Antibody Fv design against bacterial acylphosphatase

Target, a bacterial acylphosphatase (residues written without a prefix): MSSPKSHTSLLLRISGRVQGVGFRYTMRTIANQTGITGWVRNLPDGAVEALIQGDDAALAAMKAWCREGPAFARVDQVQETLRTGEAAHESFAIRG

Starting Fv (heavy chain H: and light chain L:, each numbered sequentially): VH: QVQLLESGAELARPGASVKLSCKASGYSFADYAMQWVRQRPGQGLEWIGAIFPGDGETRYSQKFKGKATLTADTSSSTASMQLSSLASEDSAVYYCARELEVLDYWGQGTSVTVSS VL: DIQMTQSPSSLSASLGGKVTITCKANQDTLGLVAWYQHKPGKGPRLLIYYANYLQSGISSRFSGSGSGRDYSFSISNLEPEDAATYYCLQTHHYRLTFGGGTKLEIK

Predicted structure:
Amino acid sequence: MSSPKSHTSLLLRISGRVQGVGFRYTMRTIANQTGITGWVRNLPDGAVEALIQGDDAALAAMKAWCREGPAFARVDQVQETLRTGEAAHESFAIRG
Amino acid sequence: QVQLLESGAELARPGASVKLSCKASGYSFADYAMQWVRQRPGQGLEWIGAIFPGDGETRYSQKFKGKATLTADTSSSTASMQLSSLASEDSAVYYCARELEVLDYWGQGTSVTVSS
Amino acid sequence: DIQMTQSPSSLSASLGGKVTITCKANQDTLGLVAWYQHKPGKGPRLLIYYANYLQSGISSRFSGSGSGRDYSFSISNLEPEDAATYYCLQTHHYRLTFGGGTKLEIK
Repeated sequence: MSSPKSHTSLLLRISGRVQGVGFRYTMRTIANQTGITGWVRNLPDGAVEALIQGDDAALAAMKAWCREGPAFARVDQVQETLRTGEAAHESFAIRG
Repeated sequence: QVQLLESGAELARPGASVKLSCKASGYSFADYAMQWVRQRPGQGLEWIGAIFPGDGETRYSQKFKGKATLTADTSSSTASMQLSSLASEDSAVYYCARELEVLDYWGQGTSVTVSS
Repeated sequence: DIQMTQSPSSLSASLGGKVTITCKANQDTLGLVAWYQHKPGKGPRLLIYYANYLQSGISSRFSGSGSGRDYSFSISNLEPEDAATYYCLQTHHYRLTFGGGTKLEIK
């Protein structure tokens, strides 16, 4: 498998009470169920940052979920940035 | 290291209130939820509720709404639970637990005995 | 609320043996299931989280598996200190729910 199909790469910055509430692990579960690849990490300022790659329908579903978050989260904002030239990822990883 | 130290055993009469405390150390208290769980004699573990010390938000099991009141004091890194209108069924061991993705560190438990 | 049905409620096993405990949820928990050991006079101890991740400092004799609604927890090479009550916990929904517990006795 040289490169999985990847149509679009989005960088998300998710702010609010989003760390320590299962955000990263739940995001990975959803990514694996929907075929999204990329990564997610905690930022030092309390936000969660994620790169998500997939088809438009999968990315839309992930973005919609991110605005709600897991049950104990309070999501204040989801900023998204289109990334071009991003290398294809083969899985969805938690990076910190 | 992460430690949660709970207050000492309580003996109370029916109708009274008690306040249990849980002092945290070894981590940033304001940044993680504190959960409360109880175990009645001969029973399993029951979730009571959670508090997010940084913003004071609370969540309660429906069963414990009106029974338990959760507070947190970030200056002393202490979470507290007040149990009101005590009855014999409130006799139990009460635990605090830190939430980091899952309840990873627990206090030693506080025994509450309600007797006439 | 998510109900966690844990089986068996008790069991007895020999030193060096292996036991398996199960939890079934009444709805999908997305693998957000943890397993705890609880001994009288102490707080519960986290063993396994996210269905199959071993907590730091916990022996690899403990293991977990499962997905969806069906989860299993196993202890191999049983030792005397494994005598305890074991609980599953779902963390998918904020109203946390524990299984009913399994009391393990070692002979």

All structures and binding effects described here were computed, not measured.

The first trial, H:E101W, replaced a CDR-H3 glutamate that lay against target residues G22 and Y25. The variant was predicted to bind worse than the starting design. The model could not place it reliably; the bulky indole may not have fitted beside the target's G20 to G22 loop.

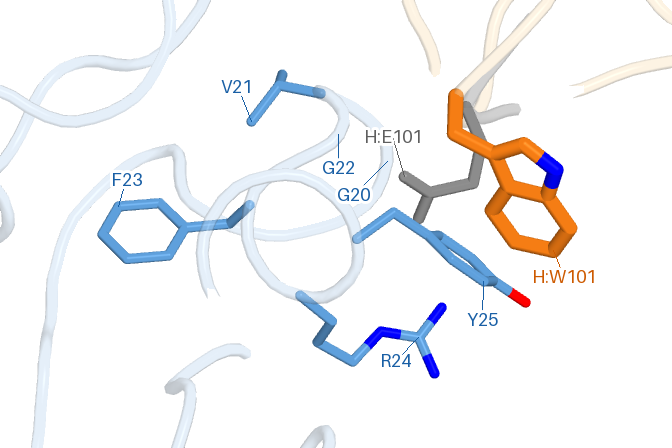
H:E101W overlaid on the earlier pose near G20 to Y25, with the old side chain gray, the new one orange and target residues blue. Throughout, dashed lines are the polar contacts of just the one model drawn; the text goes by what most predictions agree on, which may be fewer bonds.

L:L32I altered a CDR-L1 leucine that grazed T26. The predicted effect was negative. No dependable pose emerged, and so faint a contact did not explain the loss.

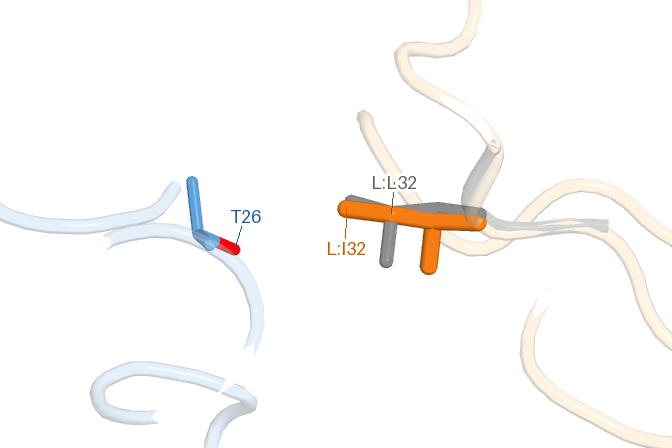
L:L32I beside T26, overlaid on the earlier pose.

L:L30P, in the same loop, replaced a leucine that brushed the helical residues T29 and Q33. By the model, binding became less likely. The placement was uncertain, but proline restricts the backbone and may have distorted CDR-L1.

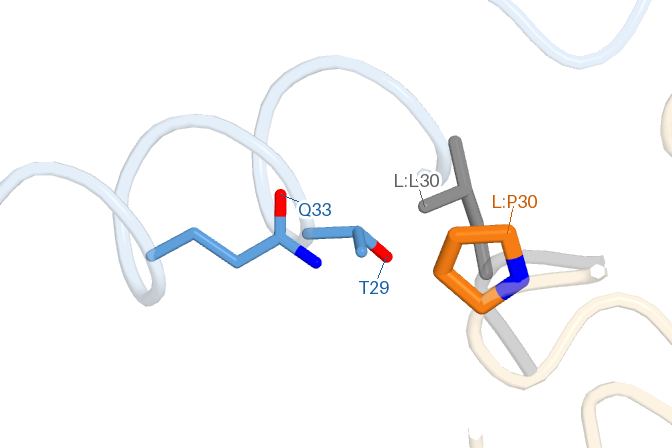
L:L30P near T29 and Q33, overlaid on the earlier pose.

H:Q35S/H:F52P changed a CDR-H1 glutamine at the edge of F72 and a CDR-H2 phenylalanine resting on R17 and F72. The pair was predicted to bind worse and had no settled pose. Losing the aromatic ring plausibly left F72 less covered, though either change could have been responsible.

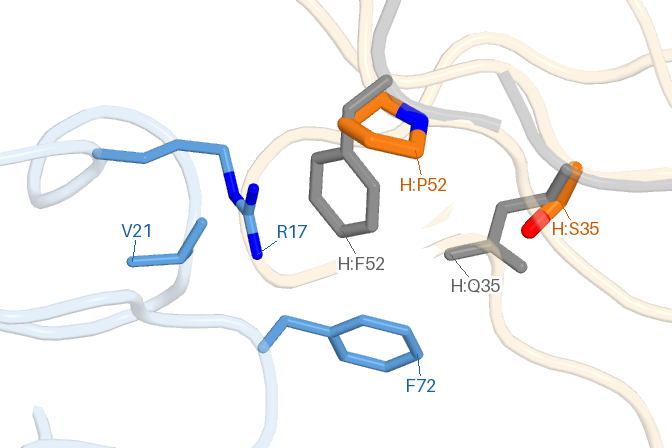
H:Q35S/H:F52P with R17, V21 and F72, in the earlier pose.

H:D55G/H:L100N removed a CDR-H2 aspartate that formed salt bridges with R17 and R74, along with a CDR-H3 leucine that just reached G20. The predicted effect was negative, and the geometry was unresolved. Taking a negative charge away from these arginines was the likelier cause, but it was not tested alone.

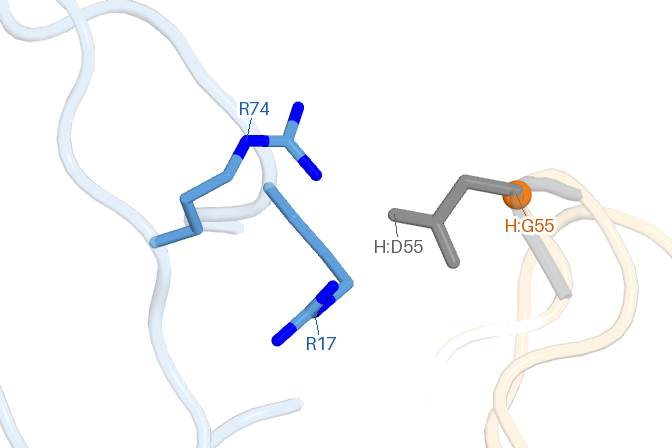
H:D55G with R17 and R74, in the earlier pose.

H:F52Y/L:Q55H added a hydroxyl to the ring lying on R17 and F72, and replaced a CDR-L2 glutamine with no lasting target contact. The model rated this variant less likely to bind. Without a reliable pose, a poorly accommodated hydroxyl could not be distinguished from an indirect effect of the histidine.

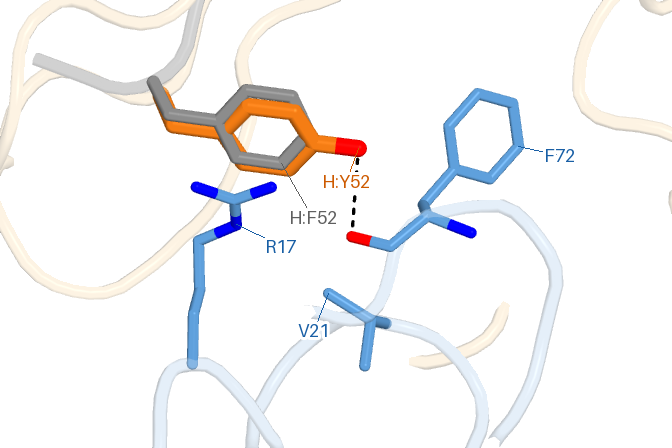
H:F52Y beside R17, V21 and F72.

H:F52K/L:Y50M exchanged that same phenylalanine and the CDR-L2 tyrosine that leaned on Y25. Predicted binding was worse, with no clear placement. Lysine may have been repelled by R17 and R74, while methionine gave up an aromatic partner for Y25.

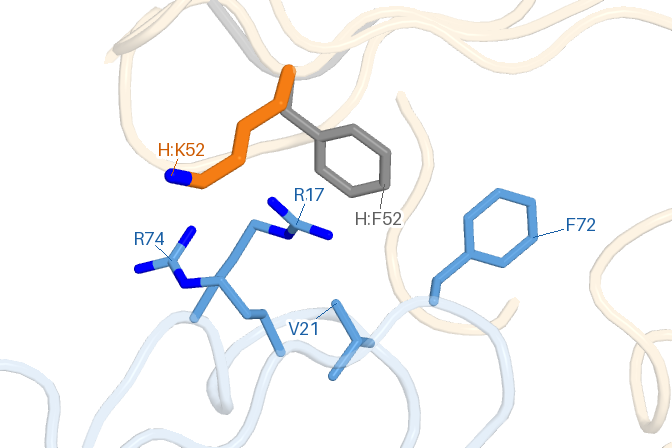
H:F52K among R17, F72 and R74, in the earlier pose.

L:Y53D put an acid in place of a CDR-L2 tyrosine that skimmed R28. The predicted effect was negative, leaving the starting design as the running best. No trustworthy pose showed a salt bridge to R28, and aspartate may have been too short to make one.

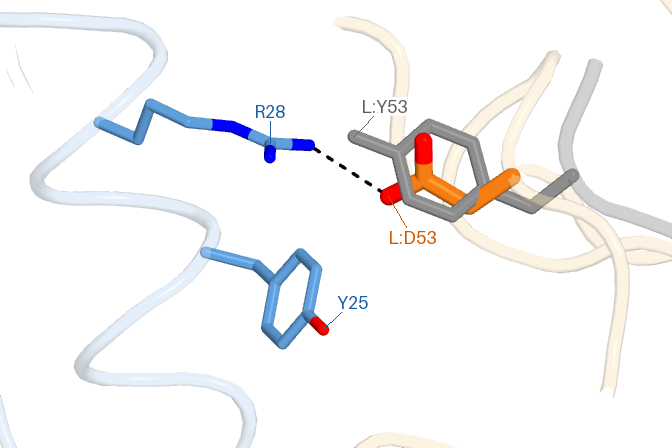
L:Y53D near Y25 and R28.

L:H93K changed a CDR-L3 histidine in marginal contact with A71. This variant was predicted to bind far better and became the running best. The lysine itself still only grazed A71. Elsewhere, H:E101 lost its packing against Y25 but settled onto G20 with a hydrogen bond between their backbones, and L:L96 came against F72. The benefit therefore seemed indirect, perhaps a better seating of both CDR3 loops.

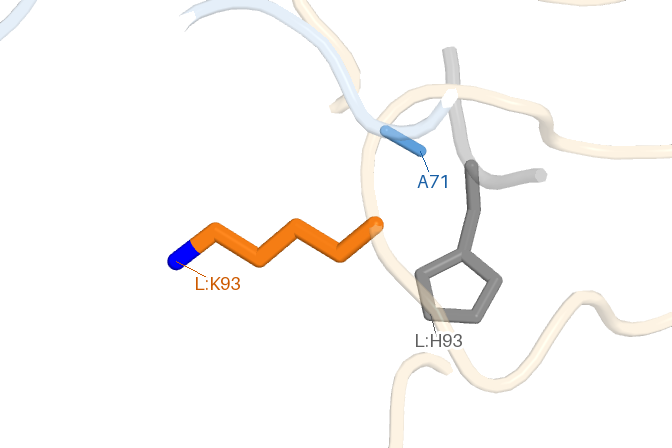
L:H93K beside A71.

L:Y94L replaced the neighboring CDR-L3 tyrosine, which lay against A71 and F72. The predicted effect was positive, and the change was carried forward with L:H93K. Leucine kept both contacts, and the framework residue H:W47 now reached F72. A smaller hydrophobic side chain probably let the target's ring sit more snugly between the chains.

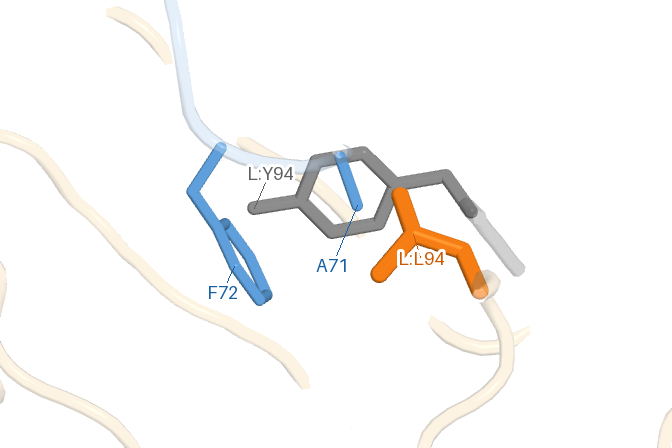
L:Y94L with A71 and F72.

H:F52R/L:L30T altered the phenylalanine on R17 and F72 and the CDR-L1 leucine, which by now rested on T29. By the model, the variant was far less likely to bind than the running best. It had no convincing pose. Arginine may have brought like charges together at R17, and threonine offered the helix less nonpolar surface, but their effects were not separated.

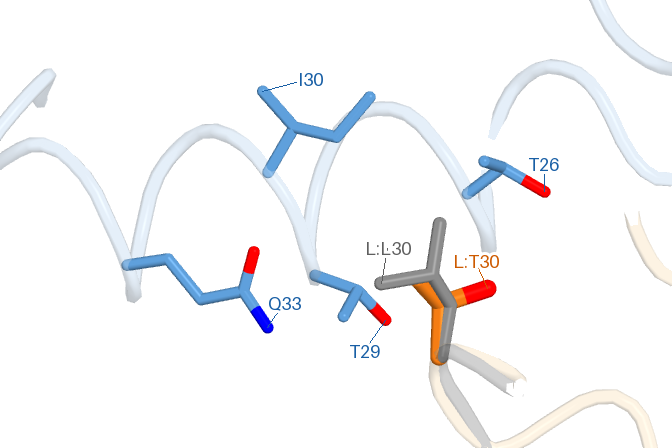
L:L30T near T26, T29, I30 and Q33, in the earlier pose.

L:Y50D/L:L96W replaced the tyrosine against Y25 and the CDR-L3 leucine against F72. The predicted effect was strongly negative. The binder shifted: L:D50 lay against T29 and hydrogen-bonded to it, while L:W96 scarcely reached A71. H:A33 gained a backbone hydrogen bond with G20, H:F52 met V21 and H:L100 met Y25, but H:E101 lost its hold on G20 and G22. The new contacts apparently could not repay those lost. Tryptophan may have been too large for the space beside F72, although losing the tyrosine could have mattered as much.

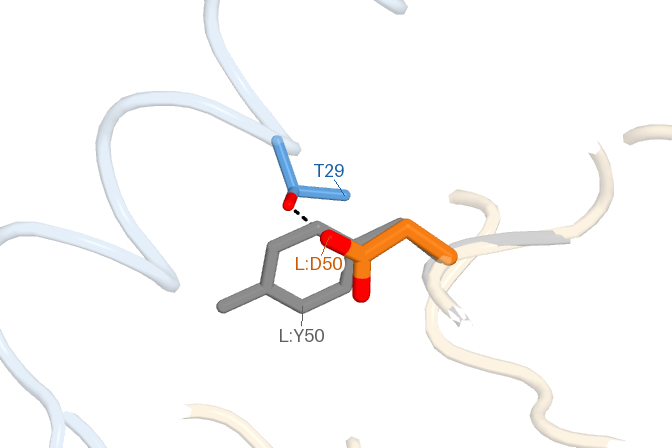
L:Y50D beside T29, with the old binder overlaid on the new pose.

L:L30Y put an aromatic ring in place of the leucine on T29. It was predicted to bind worse. Tyrosine lay against I30 and Q33 instead, and H:E57 gained a salt bridge with R74. Together with the proline and threonine trials, this suggested that leucine's size and shape suited the helix surface at T29.

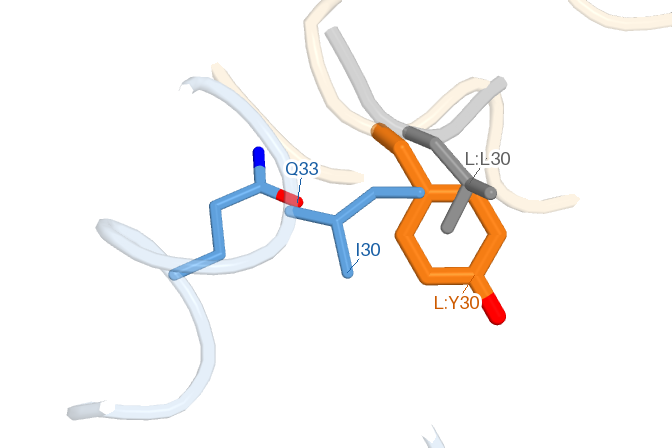
L:L30Y with I30 and Q33, the old binder overlaid on the new pose.

H:E57D/H:L100N shortened a CDR-H2 acid that formed a salt bridge with R17 and replaced the leucine at the fringe of G20. The model found binding more likely, and both changes entered the running best. H:D57 kept the salt bridge and also nestled against R17, while H:N100 remained peripheral. H:E101 added a hydrogen bond to the G20 backbone and regained Y25, which L:L32 ceased to cover. A closer fit at R17 or an adjusted CDR-H3 could have explained the gain; neither change was isolated.

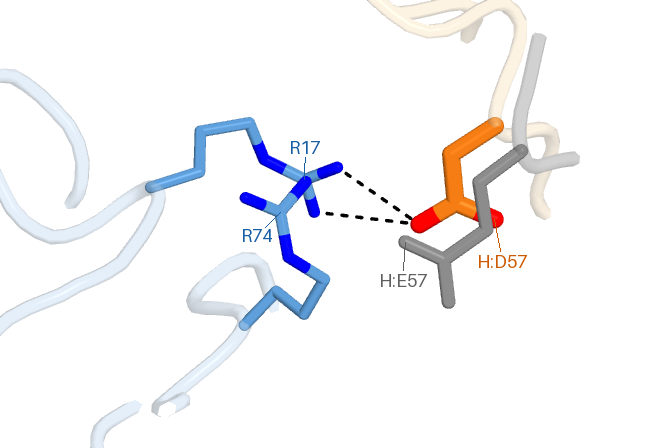
H:E57D with R17 and R74.

H:E101G removed the side chain of a glutamate that now hydrogen-bonded to the G20 and G22 backbone, lay against G20 and Y25, and formed a salt bridge with R24. The predicted effect was negative, so glutamate stayed. Glycine only brushed V21 and G22. H:Y32 moved against G20, but L:L30 lost its packing and backbone hydrogen bond with T29, suggesting that the glutamate also steadied distant parts of the interface.

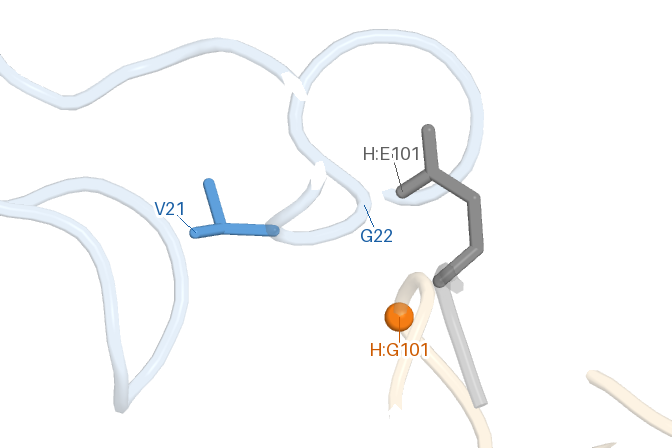
H:E101G near V21 and G22, the old binder overlaid on the new pose.

The overall best design carried H:E57D/H:L100N/L:H93K/L:Y94L. It was predicted to bind far better than the start, and its interface was modelled with confidence.

Its sequence: VH: QVQLLESGAELARPGASVKLSCKASGYSFADYAMQWVRQRPGQGLEWIGAIFPGDGDTRYSQKFKGKATLTADTSSSTASMQLSSLASEDSAVYYCARENEVLDYWGQGTSVTVSS VL: DIQMTQSPSSLSASLGGKVTITCKANQDTLGLVAWYQHKPGKGPRLLIYYANYLQSGISSRFSGSGSGRDYSFSISNLEPEDAATYYCLQTHKLRLTFGGGTKLEIK

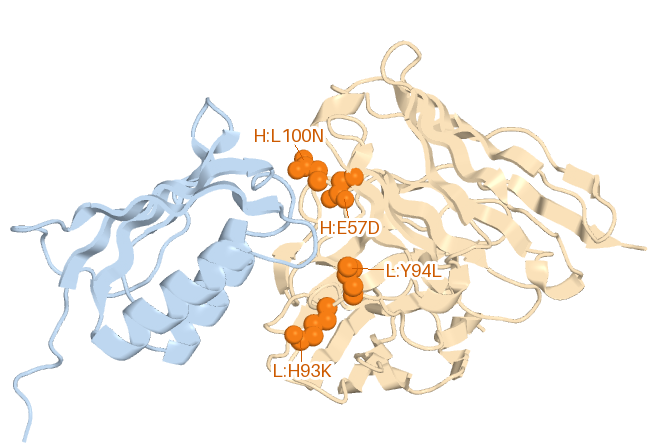
The whole final complex, with the target pale blue, the binder pale orange and side chains differing from the start as orange spheres.

For this target, the predictions favored a largely hydrophobic enclosure for F72, formed by H:W47, H:A50, H:F52, L:L94 and L:L96 with help from H:Q35 and H:R59, which also hydrogen-bonded to the A71 backbone. They favored acids at H:D55, facing R17 and R74, and at H:D57, facing R17. Glutamate at H:E101 tied together the G20 to G22 backbone, R24 and Y25. Along the helix, the preferred design kept the aromatic L:Y50 and L:Y53 on Y25, the latter hydrogen-bonding to R28, and the aliphatic L:L30 on T29 and I30. L:K93 brought the largest predicted gain despite little direct contact.

The predictions argued against tryptophan or glycine at H:101, proline or tyrosine at L:30, isoleucine at L:32 and aspartate at L:53. Replacing H:F52, H:D55, L:Y50 or L:L96 was also disfavored, although that evidence came only from paired changes.